Researcher: The target is a cupin domain protein: MFENDKVQVAHITLKPGEQLKKHVTPRDVLFYVLEGTGIVEIGEEKKEVGKDTLIGSPAKIPHRWYNQSAGTLTVLLLKLS

The starting binder is an antibody Fv: VH: QVQLVQSGAEVKKPGSSVKVSCKASGGSFNDYYMHWVRQAPGQGLEWIGRIYPDDGETNYNQKFKGRATITADKSTSTAYMELSSLRSEDTAVYYCARYGGILRGEKGYWGQGTLVTVSS VL: QIQLTQSPSSLSASVGDRVTITCSASSSVLYMYWYQQKPGKAPKAWIYYTSRLDSGVPSRFSGSGSGTDYTLTISSLQPEDFATYYCQQGGIDPFTFGGGTKVEIK

This is the structural model for those sequences.
Amino acid sequence: MFENDKVQVAHITLKPGEQLKKHVTPRDVLFYVLEGTGIVEIGEEKKEVGKDTLIGSPAKIPHRWYNQSAGTLTVLLLKLS
Amino acid sequence: QVQLVQSGAEVKKPGSSVKVSCKASGGSFNDYYMHWVRQAPGQGLEWIGRIYPDDGETNYNQKFKGRATITADKSTSTAYMELSSLRSEDTAVYYCARYGGILRGEKGYWGQGTLVTVSS
Amino acid sequence: QIQLTQSPSSLSASVGDRVTITCSASSSVLYMYWYQQKPGKAPKAWIYYTSRLDSGVPSRFSGSGSGTDYTLTISSLQPEDFATYYCQQGGIDPFTFGGGTKVEIK
């Protein structure tokens, strides 16, 4: 994990059937799928995404993640200042 | 390009029900929210609810909960909105709509509207 | 639920004028959608997520705002811009709409 004044880097791990409930951040967020397949919801849209997919989630737009697959979903998260 | 084509106008008596259809063509159906919105004559717009056809998840405006039922048929790419216990104030044009978004870069689309008239 | 108040309710302006429509929310909202509706027609998606133009919307349109105060601006009004414009808040259920702003070409 990495953090400085401009960016925080972390990851999210969701086991099969887990979700990250609807969440709003004050900063722009980038998501990058490291492993697995999941459903991302941003604002009023959902999309199934897999490994090596980059997703922008603008500040103040709610987002959710679902793992409806049989495998582990791992997503790299970058919170931008 | 996506088209949303709705069923035709209906005239209903108070206390009855109406079911409006919205068929999507020219694109994917299952993995986009479908919203229902109405507009009374000479009035503004009112959100009824939405469905995600892939898993059937629905969300309703509390004002319509108990009277509105939103469903989807993935095999025909058709969404439905049923409104029960109709009253004269339910007279409106009913629209289905998909919003534009970031994930797929698609524009928003609205159906042509379905006039539902409730008269005694 | 969030109430949206659009101002003005109507306006009349000349071709080439700059037009600004405001949408004020009763409490803070996350983002705003805008729709254009011509008489007898369904609304058309116009602006989403506050500032993003829907496909095919002319660049003379712009959107901005945050919190409770949002605007739609037409930098140089054209004859085809005659319509009613509605704002709609998203991200907080139930979705709610403003009362509309009718734009008439003088």

How does it sit?

Modeller: Every structure and outcome here is a computed prediction, untested by experiment. Numbering is sequential along each chain; H: and L: mark the binder's heavy and light chains, and unprefixed residues are the target's.

The binder gathers around the stretch from E44 to K47. H:Y99 and several light-chain residues surround E44, while H:I102, H:L103 and H:R104 in CDR-H3 lie along the following strand. K46 packs against H:Y33 and H:Y52 and forms salt bridges with H:D55 and H:E57.

Researcher: Call the best design so far the incumbent. If it acquires L:G90R, which way does binding move?

Modeller: Downward, the prediction says. This CDR-L3 glycine only grazes E44, and with arginine the binder has no reliable placement. There may be too little room for a long side chain.

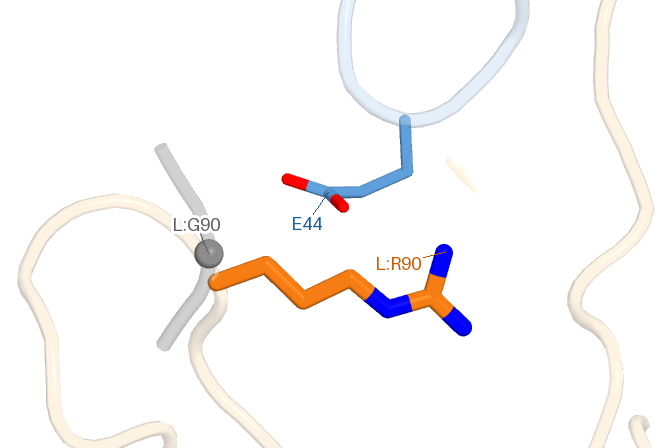
L:G90R beside target E44, with the old side chain gray, the new one orange and target residues blue. Throughout, dashed lines are the polar contacts of just the one model drawn; the text goes by what most predictions agree on, which may be fewer bonds.

Researcher: After L:G91S, does it bind more or less avidly?

Modeller: Less avidly, as modelled. The glycine's backbone hydrogen-bonds to E44, whereas the serine variant's pose is uncertain. Perhaps even a small side chain disturbs this part of CDR-L3, so both glycines stay.

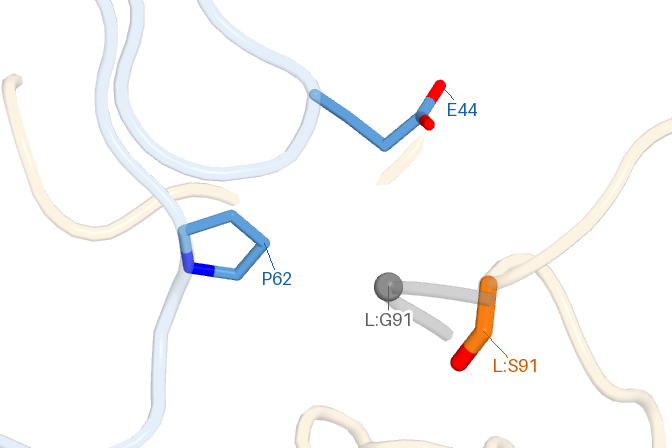
L:G91S with target E44 and P62.

Researcher: Does H:L103R give better affinity than the incumbent has?

Modeller: No, predicted affinity is about equal. Leucine rests against V40, E45, K46 and K47, while arginine just brushes E45. The pose shifts, and CDR-H3 loses hydrogen bonds to the strand, but new ones from H:Y33 and H:H35 to E44 may compensate. Leucine stays.

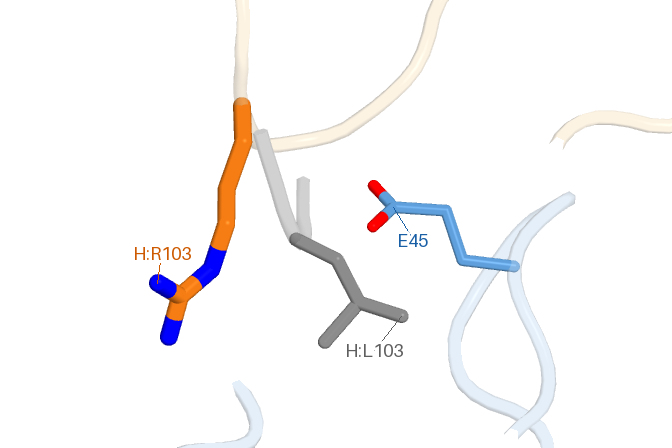
H:L103R near target E45, with the old binder laid onto the new pose.

Researcher: Explain what H:L103M does to binding.

Modeller: It leaves computed binding unchanged. Methionine keeps leucine's contacts and also reaches I42 and I55, while E44 trades a hydrogen bond with L:Y31 for one with H:H35. A flexible hydrophobic chain seems acceptable, but the edit is not kept.

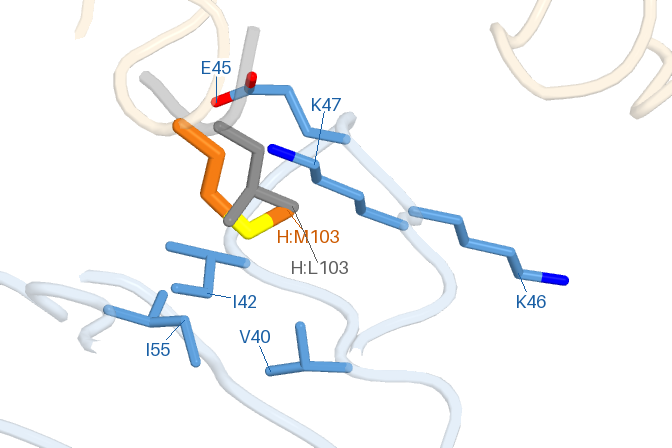
H:L103M among target V40, I42, E45, K46, K47 and I55.

Researcher: Evaluate the effect of H:Y52D on affinity.

Modeller: Predicted affinity increases greatly, making this the incumbent. In CDR-H2, tyrosine merely leans on K46, whereas aspartate forms a salt bridge with it, and H:D55 and H:E57 lose theirs. CDR-H1 gains backbone-to-backbone hydrogen bonds, H:D31 to K46 and H:Y33 to E44, and H:Y32 meets E45. The benefit probably combines a better-placed charge with that backbone pairing.

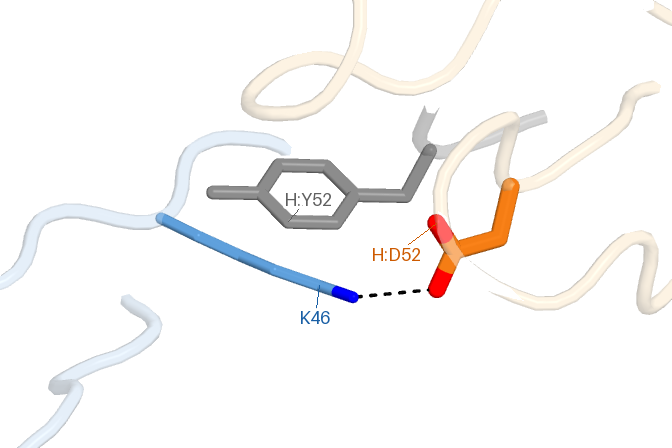
H:Y52D with target K46.

Researcher: With H:Y99P, would you call the binder stronger or weaker?

Modeller: Stronger, by prediction, and the edit carries forward. Both residues contact E44 from CDR-H3, but with proline H:Y33 gains a hydrogen bond to R64. The smaller, stiffer residue may help neighbouring loops settle.

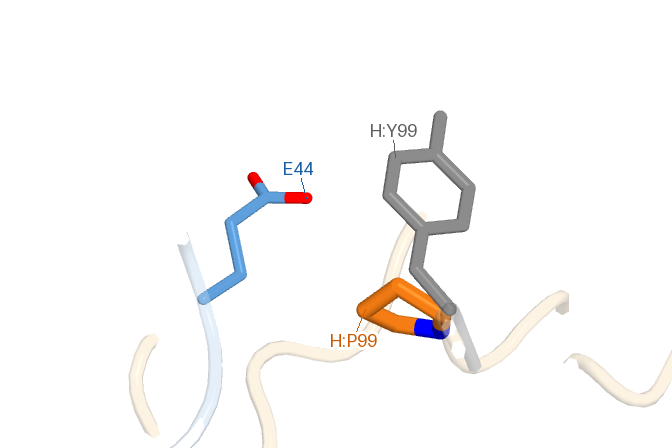
H:Y99P with target E44.

Researcher: Suppose this incumbent acquires H:R104A. Where does binding go?

Modeller: Sharply downward in the prediction. Arginine makes a salt bridge with E45, lies against K47 and hydrogen-bonds to the backbone of K46. With alanine, no dependable pose emerges, suggesting that this side chain is an anchor.

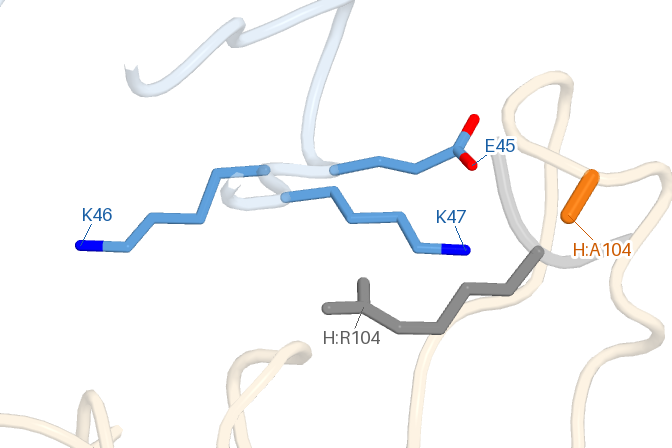
H:R104A with target E45, K46 and K47.

Researcher: Is the target held more or less avidly after H:Y32R?

Modeller: Much less avidly, as computed. The CDR-H1 tyrosine both packs against E45 and hydrogen-bonds to it. Arginine keeps only the packing, and its neighbours lose contacts with K46, E41 and R64. An opposite charge apparently cannot replace the ring's fit.

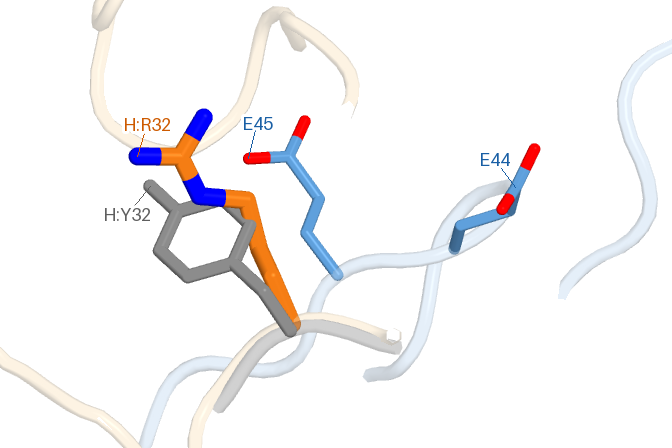
H:Y32R with target E44 and E45.

Researcher: Does H:G101R improve on the incumbent's affinity?

Modeller: No, expected affinity is far poorer. Glycine lightly touches E45, and the arginine variant cannot be placed with confidence. CDR-H3 may need glycine's small size or backbone freedom here.

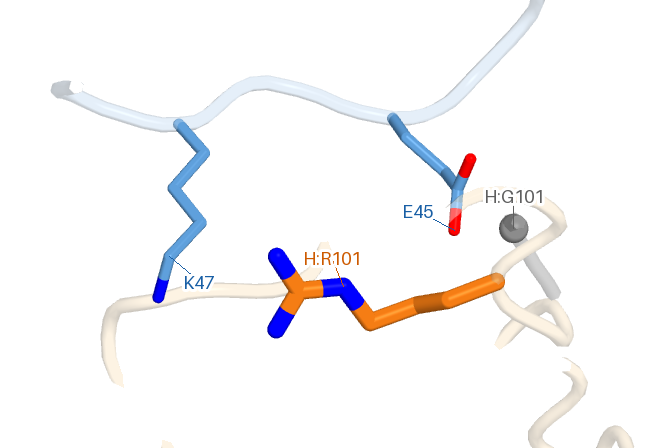
H:G101R with target E45 and K47.

Researcher: What does H:L103Y do to binding?

Modeller: It severely impairs predicted binding. Tyrosine keeps the backbone hydrogen bond to E45 and reaches I55, but gives up V40, I42 and K46. H:I102 also leaves I42, and H:Y33 loses R64. The rigid ring probably fits poorly into leucine's hydrophobic patch.

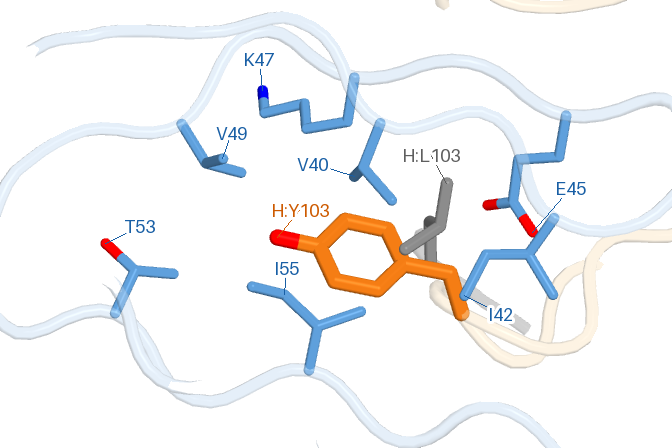
H:L103Y among target V40, I42, E45, K47 and I55.

Researcher: How do you assess H:R50Q for affinity?

Modeller: No discernible effect is predicted, so the incumbent stands. This CDR-H2 arginine forms a salt bridge with E44 but sits near the positive K22. Glutamine scarcely reaches E44, so the lost attraction and relieved repulsion may cancel.

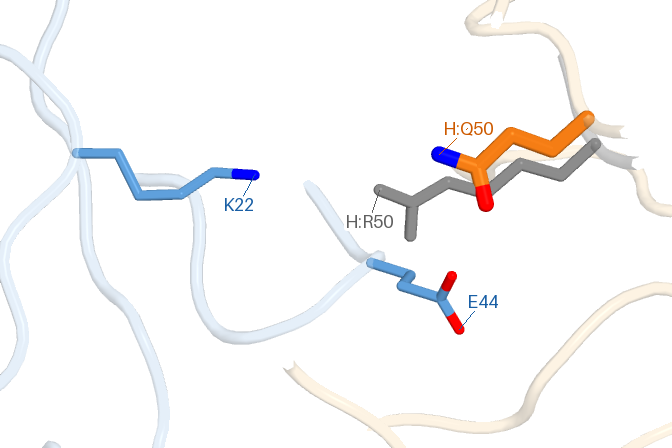
H:R50Q with target K22 and E44.

Researcher: Would H:D54F make a stronger or weaker binder?

Modeller: A stronger one, as modelled, and it becomes the incumbent. This CDR-H2 position exchanges a salt bridge with K46 for packing against I39, K46, Y66 and Q68. With H:D52 already pairing with the lysine, covering that surface is plausibly worth more than another charge.

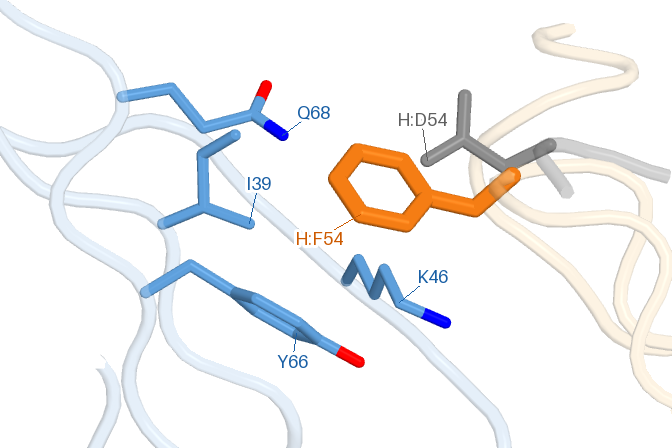
H:D54F among target I39, K46, Y66 and Q68.

Researcher: If the step is L:Y31F, which direction does binding take?

Modeller: Probably neither; the prediction stays flat. Either ring in CDR-L1 rests on I61 and P62 in a target loop, so the hydroxyl looks dispensable in this incumbent. Tyrosine stays.

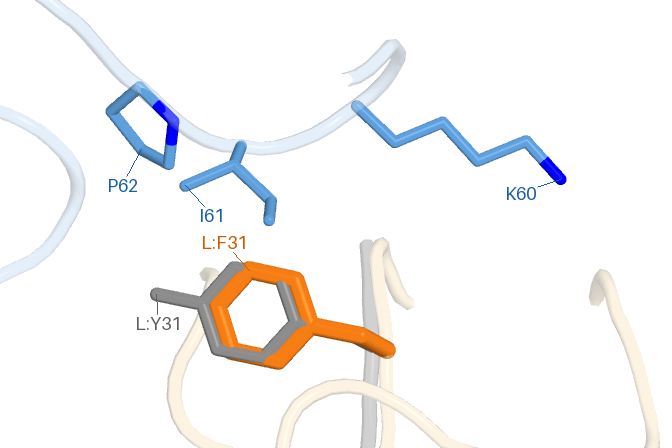
L:Y31F with target K60, I61 and P62.

Researcher: With H:R104W, does it bind more or less avidly?

Modeller: Less avidly, according to the prediction. Tryptophan preserves packing against E45 and K47 and the hydrogen bond to K46's backbone, but loses the salt bridge and backbone hydrogen bond to E45. It seems to do only part of arginine's job.

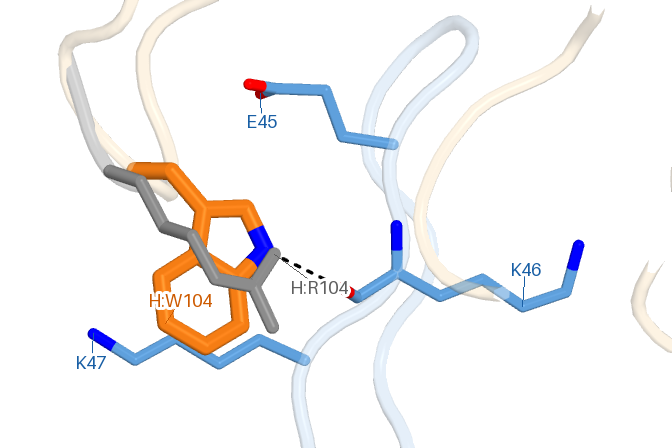
H:R104W with target E45, K46 and K47.

Researcher: Does H:R104M offer better affinity than the incumbent?

Modeller: No, computed affinity is much poorer. Of arginine's contacts, only the backbone hydrogen bond to E45 survives, and H:Y32 loses its own bond to E45. Methionine lacks the packing and K46 bond that tryptophan retains, which may explain the larger drop.

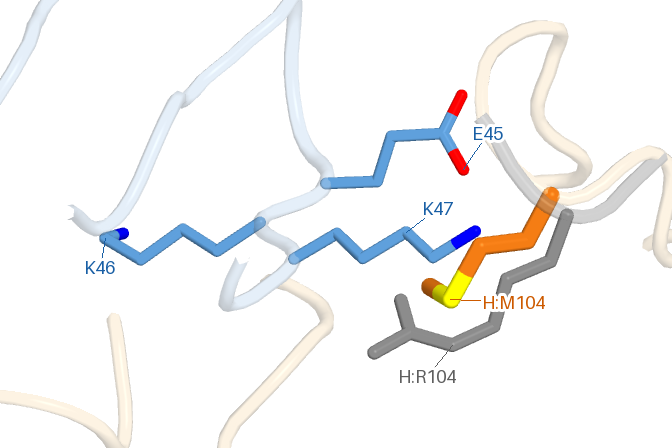
H:R104M with target E45, K46 and K47.

Researcher: Explain how H:L103H affects binding.

Modeller: It greatly impairs modelled binding. Histidine keeps I42 and hydrogen-bonds to the backbone of G56, but stops packing against V40, E45, K46 and K47. H:R104 loses K47 too, and gains elsewhere evidently fall short. As with tyrosine, a ring seems unsuitable, although the tolerated arginine and methionine belong to an earlier incumbent.

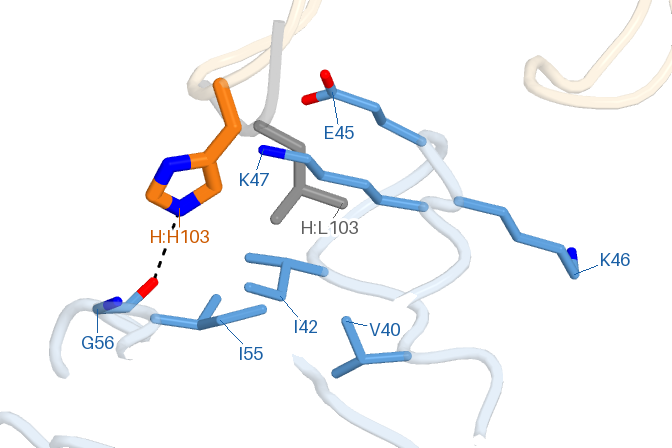
H:L103H among target V40, I42, E45, K46, K47, I55 and G56.

Researcher: Evaluate what H:G105K does to affinity.

Modeller: Nothing discernible in the prediction. Neither glycine nor lysine at this CDR-H3 position makes lasting contact with the target, and the edit is not kept.

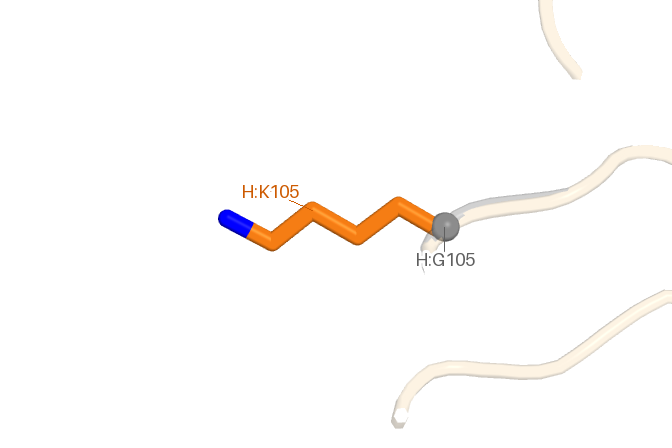
H:G105K, with no target residue close enough to draw.

Researcher: Which design ranks best overall?

Modeller: The one carrying H:Y52D/H:D54F/H:Y99P. It has a confidently modelled interface and is predicted to bind far better than the start. Its sequence is: VH: QVQLVQSGAEVKKPGSSVKVSCKASGGSFNDYYMHWVRQAPGQGLEWIGRIDPFDGETNYNQKFKGRATITADKSTSTAYMELSSLRSEDTAVYYCARPGGILRGEKGYWGQGTLVTVSS VL: QIQLTQSPSSLSASVGDRVTITCSASSSVLYMYWYQQKPGKAPKAWIYYTSRLDSGVPSRFSGSGSGTDYTLTISSLQPEDFATYYCQQGGIDPFTFGGGTKVEIK

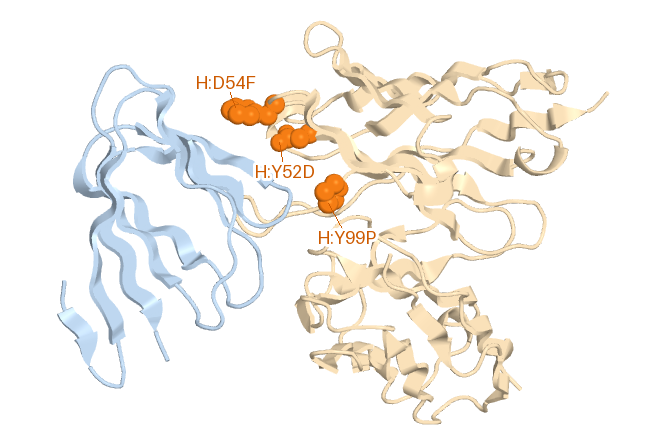
The whole final complex, target pale blue and binder pale orange, with side chains that differ from the start as orange spheres.

Researcher: What does this target want from a binder?

Modeller: The predictions favor backbone hydrogen bonds along E44, E45 and K46, supplied by CDR-H1 and CDR-H3. Around K46, they favor aspartate at H:52 for the charge and phenylalanine at H:54 for the adjoining surface. E45 is best served by H:Y32 and H:R104, and the V40 and I42 patch by a non-aromatic hydrophobic chain at H:103, such as leucine. Proline suits H:99 beside E44, and either tyrosine or phenylalanine at L:31 covers I61 and P62.

They argue against rings at H:103, replacing H:R104, and enlarging the glycines at L:90, L:91 and H:101. They also give no reward for adding arginine simply because a target glutamate is near: charge appears to help only where the side chain fits.